Substitutions at the interface of a nanobody designed against ribosomal protein YlxQ

The starting design is a 116-residue nanobody (VHH) that sits across a strand and a neighbouring helix of its target, ribosomal protein YlxQ from Eubacteriales. All structures and changes in binding described here are computed, and none has been confirmed by measurement.

Target sequence: MTDAVANLLGLCRRAGKVISGETAVQNAFMKNEIKLLILAGDASKRSQEKFMQLAKENSVPAFCYSSKNELGFLLGKAPRTVVAIIDEQLARGIAGAMERGEIDLCTL

Starting design: QLQLVESGGGLVQAGGSLRLSCTASGSPYAQGWFRQGPGKEREFVAYIIVLNDWTYYADSVKGRFTISRDNAKNTLYLQMNSLKSEDTAVYYCAARSQSRSRYKVWGKGTRVTVSS

Backbone model:
Amino acid sequence: MTDAVANLLGLCRRAGKVISGETAVQNAFMKNEIKLLILAGDASKRSQEKFMQLAKENSVPAFCYSSKNELGFLLGKAPRTVVAIIDEQLARGIAGAMERGEIDLCTL
Amino acid sequence: QLQLVESGGGLVQAGGSLRLSCTASGSPYAQGWFRQGPGKEREFVAYIIVLNDWTYYADSVKGRFTISRDNAKNTLYLQMNSLKSEDTAVYYCAARSQSRSRYKVWGKGTRVTVSS
């Protein structure tokens, strides 16, 4: 099937290796638990800038992906602006799937 | 604005080696190589996340190709060894300019031809 990122997020959920929600993710950064950050593609600019800066300061790779509704759905929760992965091997798998993707600017 | 210029393509005999380069004009967050062979869809080859040096390879190139960066020169490399005729393609450098961007920026490509 076609969405390796969604499948890996499901694995993270079942393994208990995902944190979601802005407050919970901020707290997890303070504990140095986060290996990968995912922001909803429809998150506000302010939220994106805030969490991208946190990820940069902590040397955590970060991606914009999908939507708040879809991220919530995949995790069995209400819409989620931000999701964090706390397992390195799963995080590496998701990051690879993200960068492998063919979504690009309309200019080729 | 991020711009990418590839170089290093050419004609090489099977079993040979070639090194591709991609110089960026800005600060990429992640960079990689894709390729498109004659009559085929563009396919992933290799990728690196600049922030933490995580690297990824397509199964078809593992053990033969090595991706690396020279951060001082802002240049991405692809060392291609043990080349096969199947590796014949236009090789494109791709990059994401910032962590919040979900769009890739693409170079114009450099042609690699592997003769048997």

Numbering is sequential along each chain, not by an antibody scheme, and residues belong to the binder unless marked as the target's. On the strand side, Y29 and L51 cover target S59 to A62. Along the helix, W54 and Y56 lie against target R92 and A95, while Y47, I49, R96 and K104 surround target E99. Each mutant is built on and compared with the template, the best design up to that point.

The first mutant, N52P/Y103R, replaces residues that only graze target P61 and L105, respectively. In its presence, predicted binding is greatly enhanced, and it becomes the template. P52 and I49 now rest on target P61, and binder R100 hydrogen-bonds to target Q48, while R103 finds no lasting partner. Proline may stiffen its loop against a nonpolar patch, although the two substitutions are not separated.

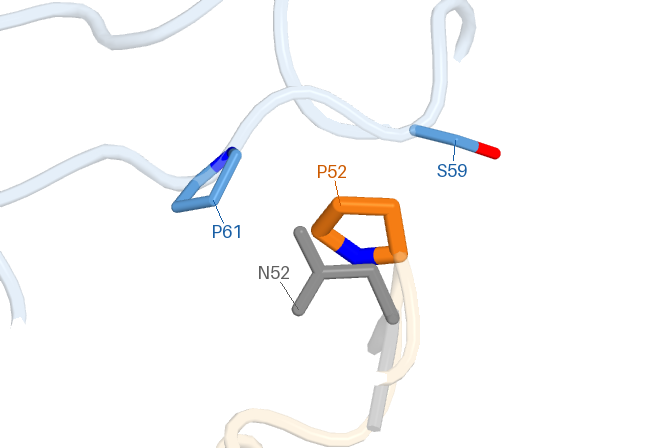
N52P near target S59 and P61, with the old side chain gray, the new one orange and target residues blue. Here and below, any dashes link polar atoms that lie close in one sampled model; only those that persist from model to model count as bonds in the text.

In Y47D/Q98Y/R102G, the outgoing Y47 hydrogen-bonds to target E99, Q98 brushes target K56, and R102 bonds to the backbone of target A62. Here the substitutions raise predicted binding greatly, and all three pass into the template. Y98 lies against target M52, A55, K56 and V60, bonding to the backbone of the last, and G102 forms a backbone-to-backbone hydrogen bond with target C64. F34 also gains contact with target R100 and G101. The aromatic packing and close backbone approach plausibly outweigh the repulsion between D47 and target E99.

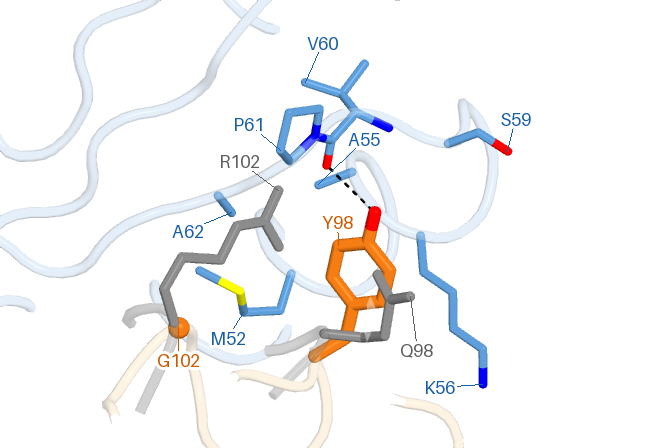
Q98Y and R102G with target M52, A55, K56, V60 and A62.

D47N/W54E/G102V alters that aspartate and glycine, together with the tryptophan covering target A91, R92 and A95. Predicted binding goes down sharply. The mutant cannot be placed reliably on the target, so no contacts explain the loss, although glutamate is a poor substitute for a broad ring over alanines.

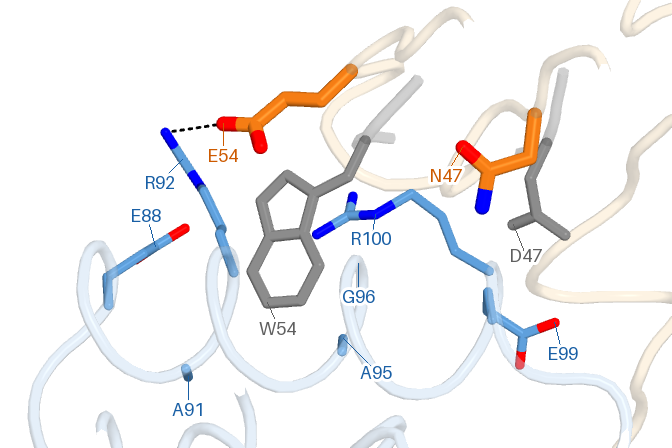
W54E and D47N with target A91, R92, A95 and E99.

Y98T/S101M removes the ring lying on target M52 and A55 and a serine bonded to target Q48. This pair hurts modelled binding badly. Both new side chains merely skim the target, the binder shifts, and F34 loses its packing. Threonine is probably too short to fill the tyrosine's place.

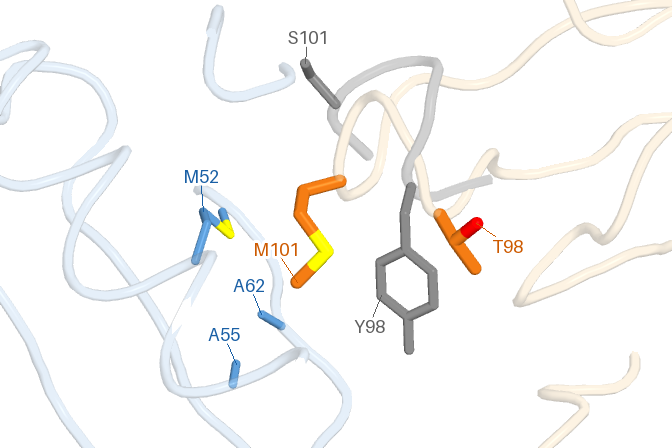
Y98T and S101M with target M52, A55 and A62.

D47Y/G102V changes the aspartate beside target E99 and the glycine paired with target C64. Carrying both substitutions, the complex is predicted to be less stable than with the template. Y47 regains its hydrogen bond, and V102 touches target M52, F63, C64 and C106, but the backbone pairing is gone, as are bonds from Y56 and R96 to the target backbone. The added contacts apparently do not repay those losses.

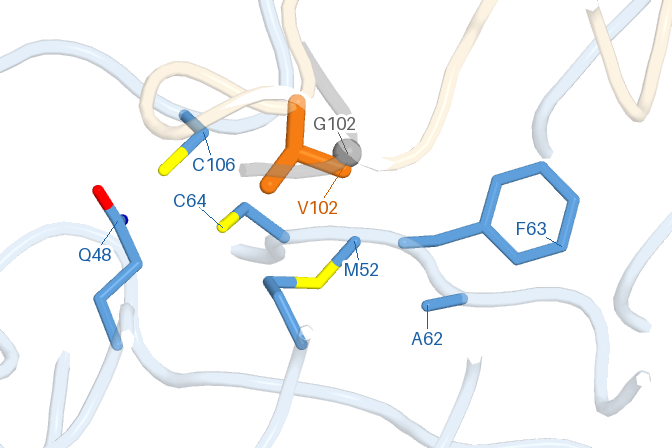
G102V with target M52, F63, C64 and C106.

L51Q/W54L/G102Y replaces a leucine loosely touching target S59 and P61, the tryptophan on the target helix and the same glycine. With these introduced, computed affinity falls steeply. No dependable arrangement of the complex emerges. Reduced helix coverage and disturbed backbone pairing are both possible causes.

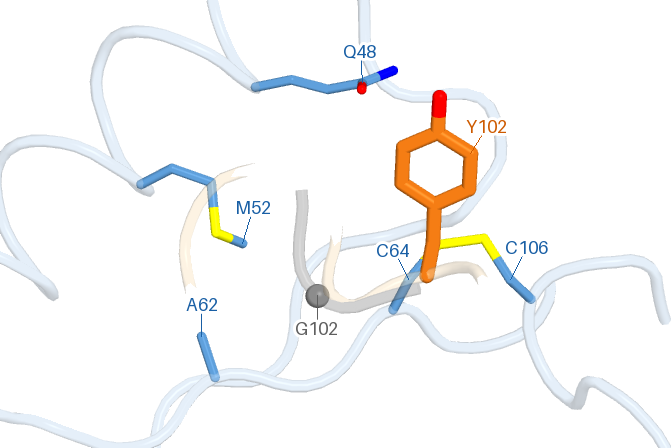
G102Y with target M52, A62, C64 and C106.

In T55W/R96L, the original threonine hardly reaches target R92, whereas the arginine lies on target F63, bonds to the backbone of target M98 and forms a salt bridge with target E99. In the presence of this pair, predicted binding is much diminished. W55 gains a bond to target R92 through its own backbone, but L96 keeps only glancing contacts. Losing the arginine's charge and hydrogen bonding is the likelier cause.

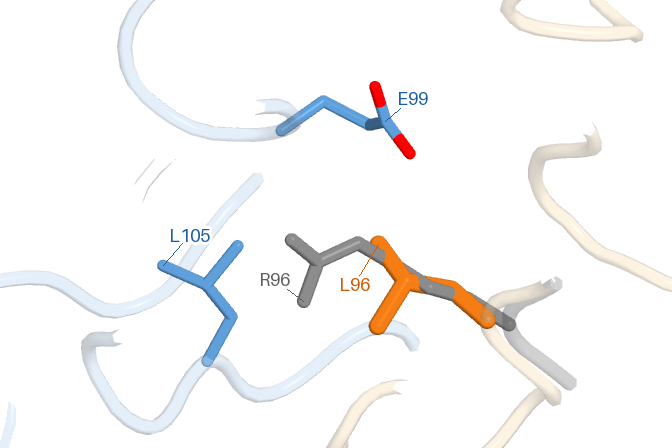
R96L with target E99 and L105.

A30S/S101G/R103P changes an alanine near target E99, the serine bonded to target Q48 and an arginine that, in this template, rests on target C64 and C106. Here predicted binding stays about level, and the template is retained. S30 hydrogen-bonds to target E99 and R96 gains a salt bridge with target D104, while G101 and P103 make little contact. Either the lost contacts matter little or the new ones offset them.

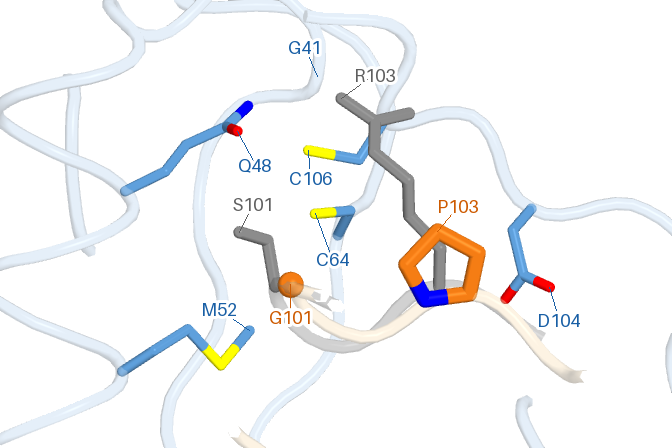
R103P and S101G with target Q48, C64, D104 and C106.

W54E/Y56V removes both rings from the target helix, including the tyrosine bonded to the backbone of target R92 and G96. Expected binding goes far down. The model settles on no reliable complex, consistent with this surface of small residues needing broad aromatic cover.

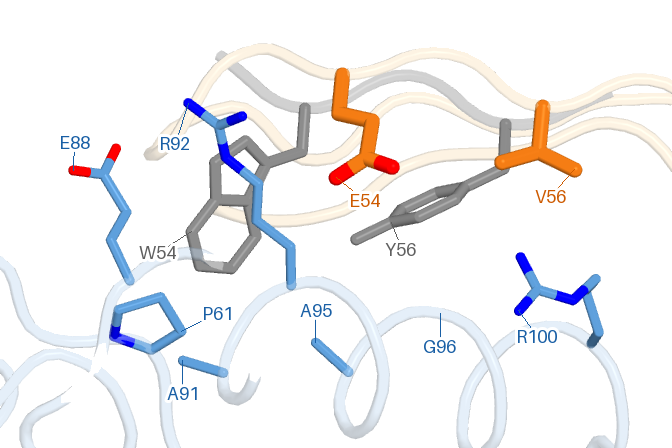
Y56V and W54E with target A91, R92, A95 and G96.

S101G/R103Y/K104R revisits the contacts with target Q48, C64 and C106 and replaces a lysine bonded to the backbone of target E99 and G101. The combination severely hurts predicted binding. The binder shifts, and all three new residues touch the target only lightly. Since S101G is tolerated in A30S/S101G/R103P, suspicion falls mainly on R103Y or K104R.

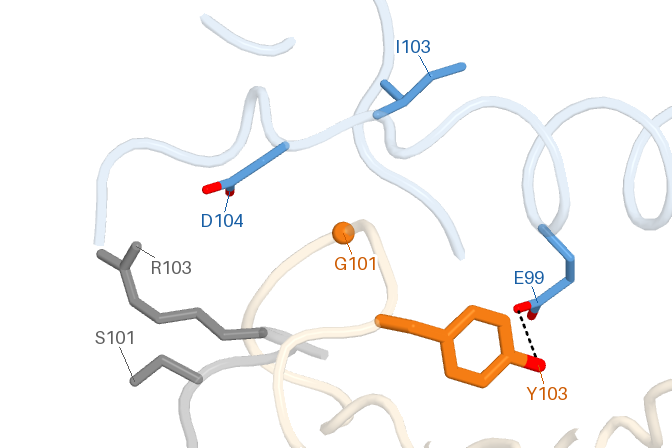
R103Y and S101G with target E99, I103 and D104.

P52K/W54D/R96I replaces the proline on target P61, the tryptophan on the target helix and the arginine paired with target E99. Carrying these, the complex is computed to be far less stable. Its geometry is uncertain, but the substitutions put charges at two packing positions and remove one from a salt bridge, any of which could be responsible.

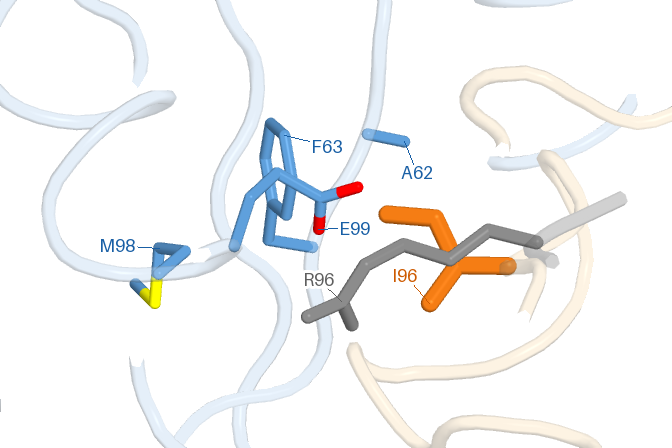
R96I with target A62, F63, M98 and E99.

I49M/W54Y exchanges an isoleucine between target P61 and E99 and the tryptophan spanning target A91, R92 and A95. With the pair introduced, predicted affinity falls a long way. M49 reaches target F63, A95 and E99, but Y54 covers only target R92, and F34 and P52 lose their packing. Side-chain shape seems to matter even when chemical class is preserved.

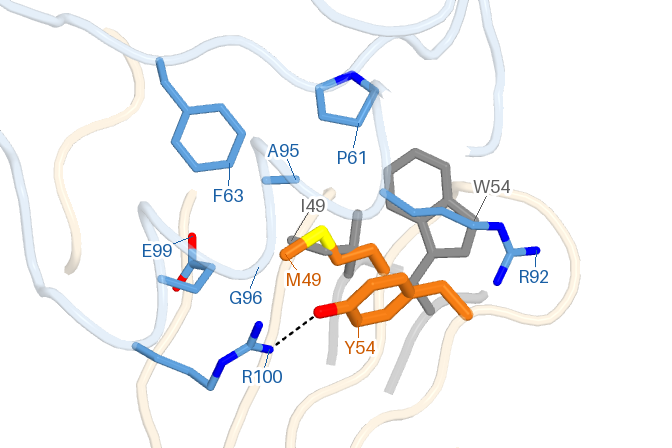
W54Y and I49M with target P61, F63, R92, A95 and E99.

G102S/R103Y alters the two neighbours that meet target C64, one by its backbone and one by its side chain. In their presence, modelled binding is greatly diminished. No trustworthy placement is found. The loop may need a conformation that glycine adopts most easily, but R103Y could equally be at fault.

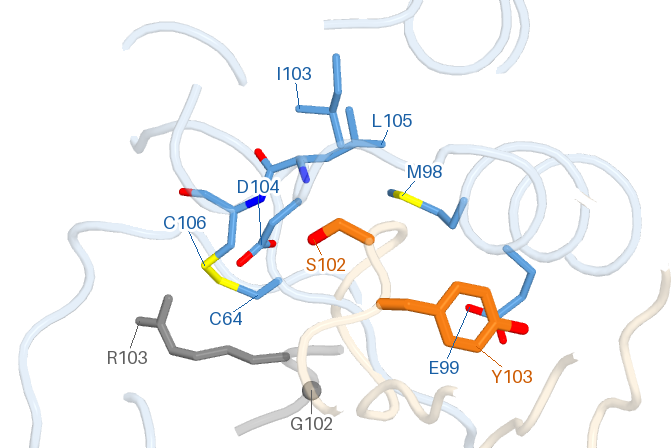
R103Y and G102S with target C64, D104 and C106.

A30N/P52H/Y56Q changes the alanine near target E99, the proline on target P61 and the tyrosine on target R92, A95 and G96. Here the substitutions lower predicted binding sharply. Without a reliable structure the cause is unresolved, though a looser loop and lost ring packing are candidates.

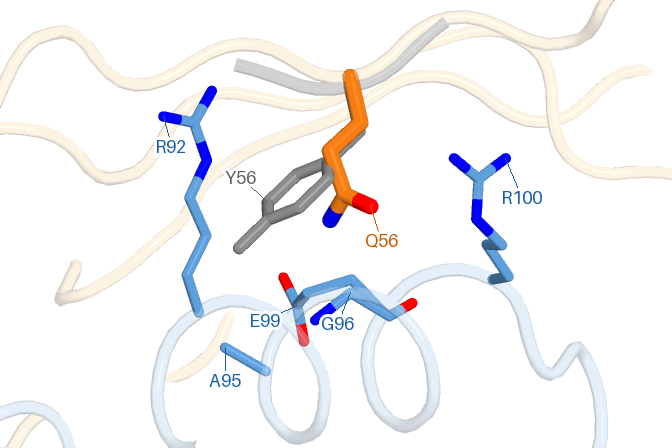
Y56Q with target R92, A95 and G96.

Y98G/S101Y/G102F replaces residues that hydrogen-bond to target V60, Q48 and C64, respectively. Computed binding goes down steeply. Y101 meets target M52, and F102 packs widely, including on target A62, F63 and C64, but G98 holds nothing and the backbone pairing disappears. Rings elsewhere in this loop apparently cannot stand in for the template's arrangement.

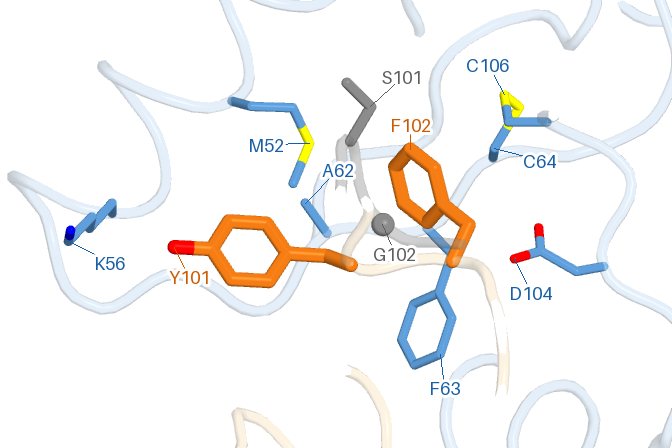
G102F and S101Y with target M52, A62, F63 and C64.

D47E/L51I lengthens the acid beside target E99 and reshapes the leucine grazing target S59 and P61. The pair does great harm to predicted binding. Both positions keep similar contacts, which leaves the size of the loss poorly explained. Elsewhere, F34 parts from target R100 and G101 and I49 from target E99, perhaps because the longer acid disturbs its neighbours.

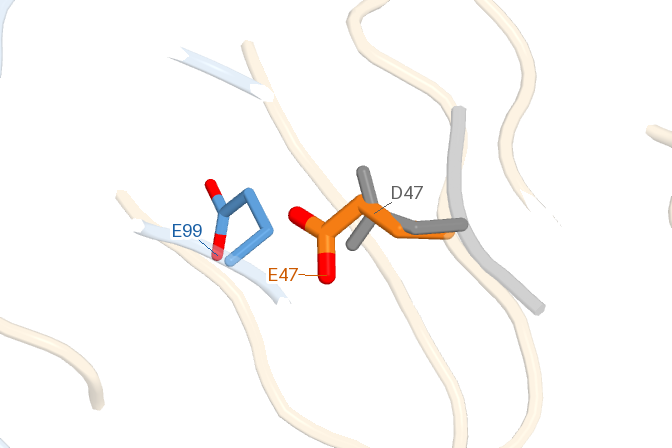
D47E with target E99.

Y29F/I49N/Y98F changes the tyrosines bonded to the backbone of target A62 and V60, along with the isoleucine on target P61 and E99. Carrying these, the modelled complex is far less stable. It has no well-defined geometry, so the missing hydroxyls cannot be weighed against the new polarity at position 49.

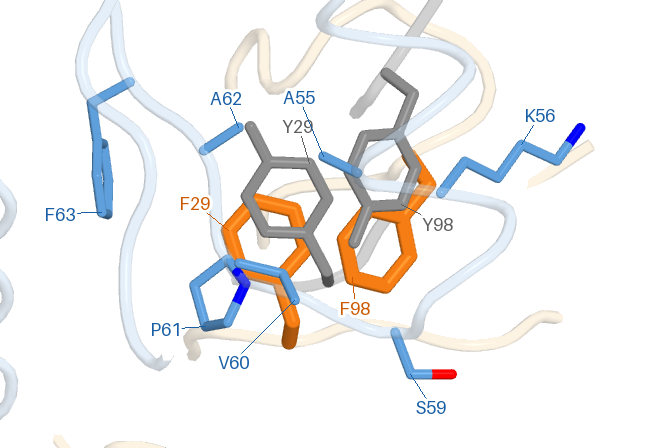
Y98F and Y29F with target K56, V60, P61 and A62.

P52L/Y56F/Y98H replaces the proline on target P61 and the tyrosines bonded to the backbone of target R92, G96 and V60. With these introduced, expected affinity falls heavily. L52 and F56 preserve the packing at their positions, but the tyrosines' hydrogen bonds vanish and H98 rests only on target K56. Packing without those polar anchors seems insufficient.

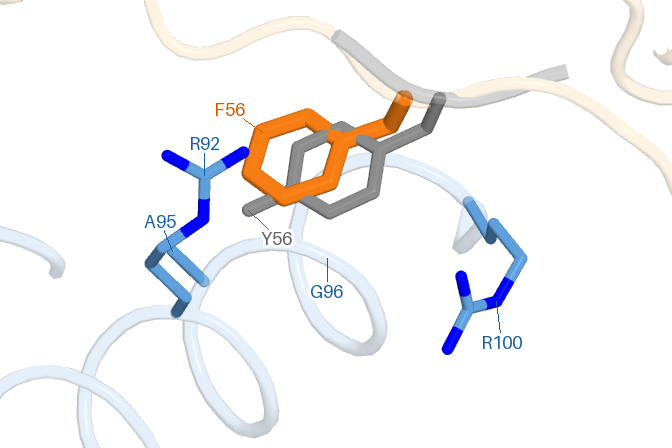
Y56F with target R92, A95, G96 and R100.

The best design overall is Y47D/N52P/Q98Y/R102G/Y103R, which has a confidently modelled interface and is predicted to bind far better than the start.

Final design: QLQLVESGGGLVQAGGSLRLSCTASGSPYAQGWFRQGPGKEREFVADIIVLPDWTYYADSVKGRFTISRDNAKNTLYLQMNSLKSEDTAVYYCAARSYSRSGRKVWGKGTRVTVSS

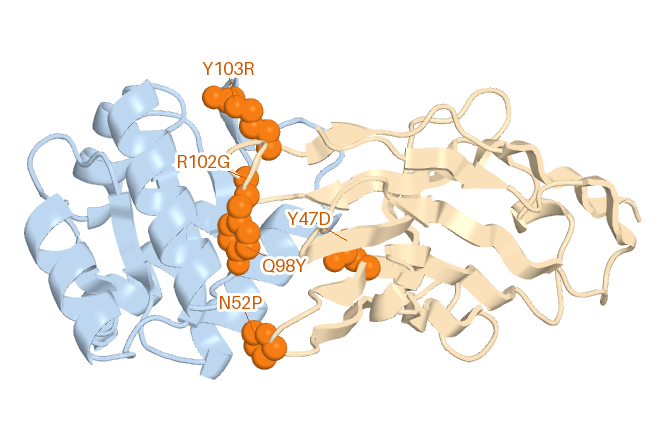
The whole final complex, with the target pale blue, the binder pale orange and side chains that differ from the start as orange spheres.

The predictions favor a binder that combines aromatic packing with hydrogen bonds to the backbone of YlxQ, although each position's role is inferred from grouped substitutions. On the strand side, they favor tyrosines at 29 and 98, nonpolar I49 and P52 against target P61, and glycine at 102 to pair with target C64. Along the helix, they favor the broad rings of W54 and Y56, with F34 on target R100 and G101 and the positive R96 and K104 around target E99. Positions 30, 101 and 103 tolerate one combined change, and D47 is accommodated without being shown to help. Designs are expected to fare worse when they shrink the interface rings or exchange them for acids, strip the tyrosine hydroxyls, remove the charge at 96, or trade the backbone bond at 102 for side-chain bulk.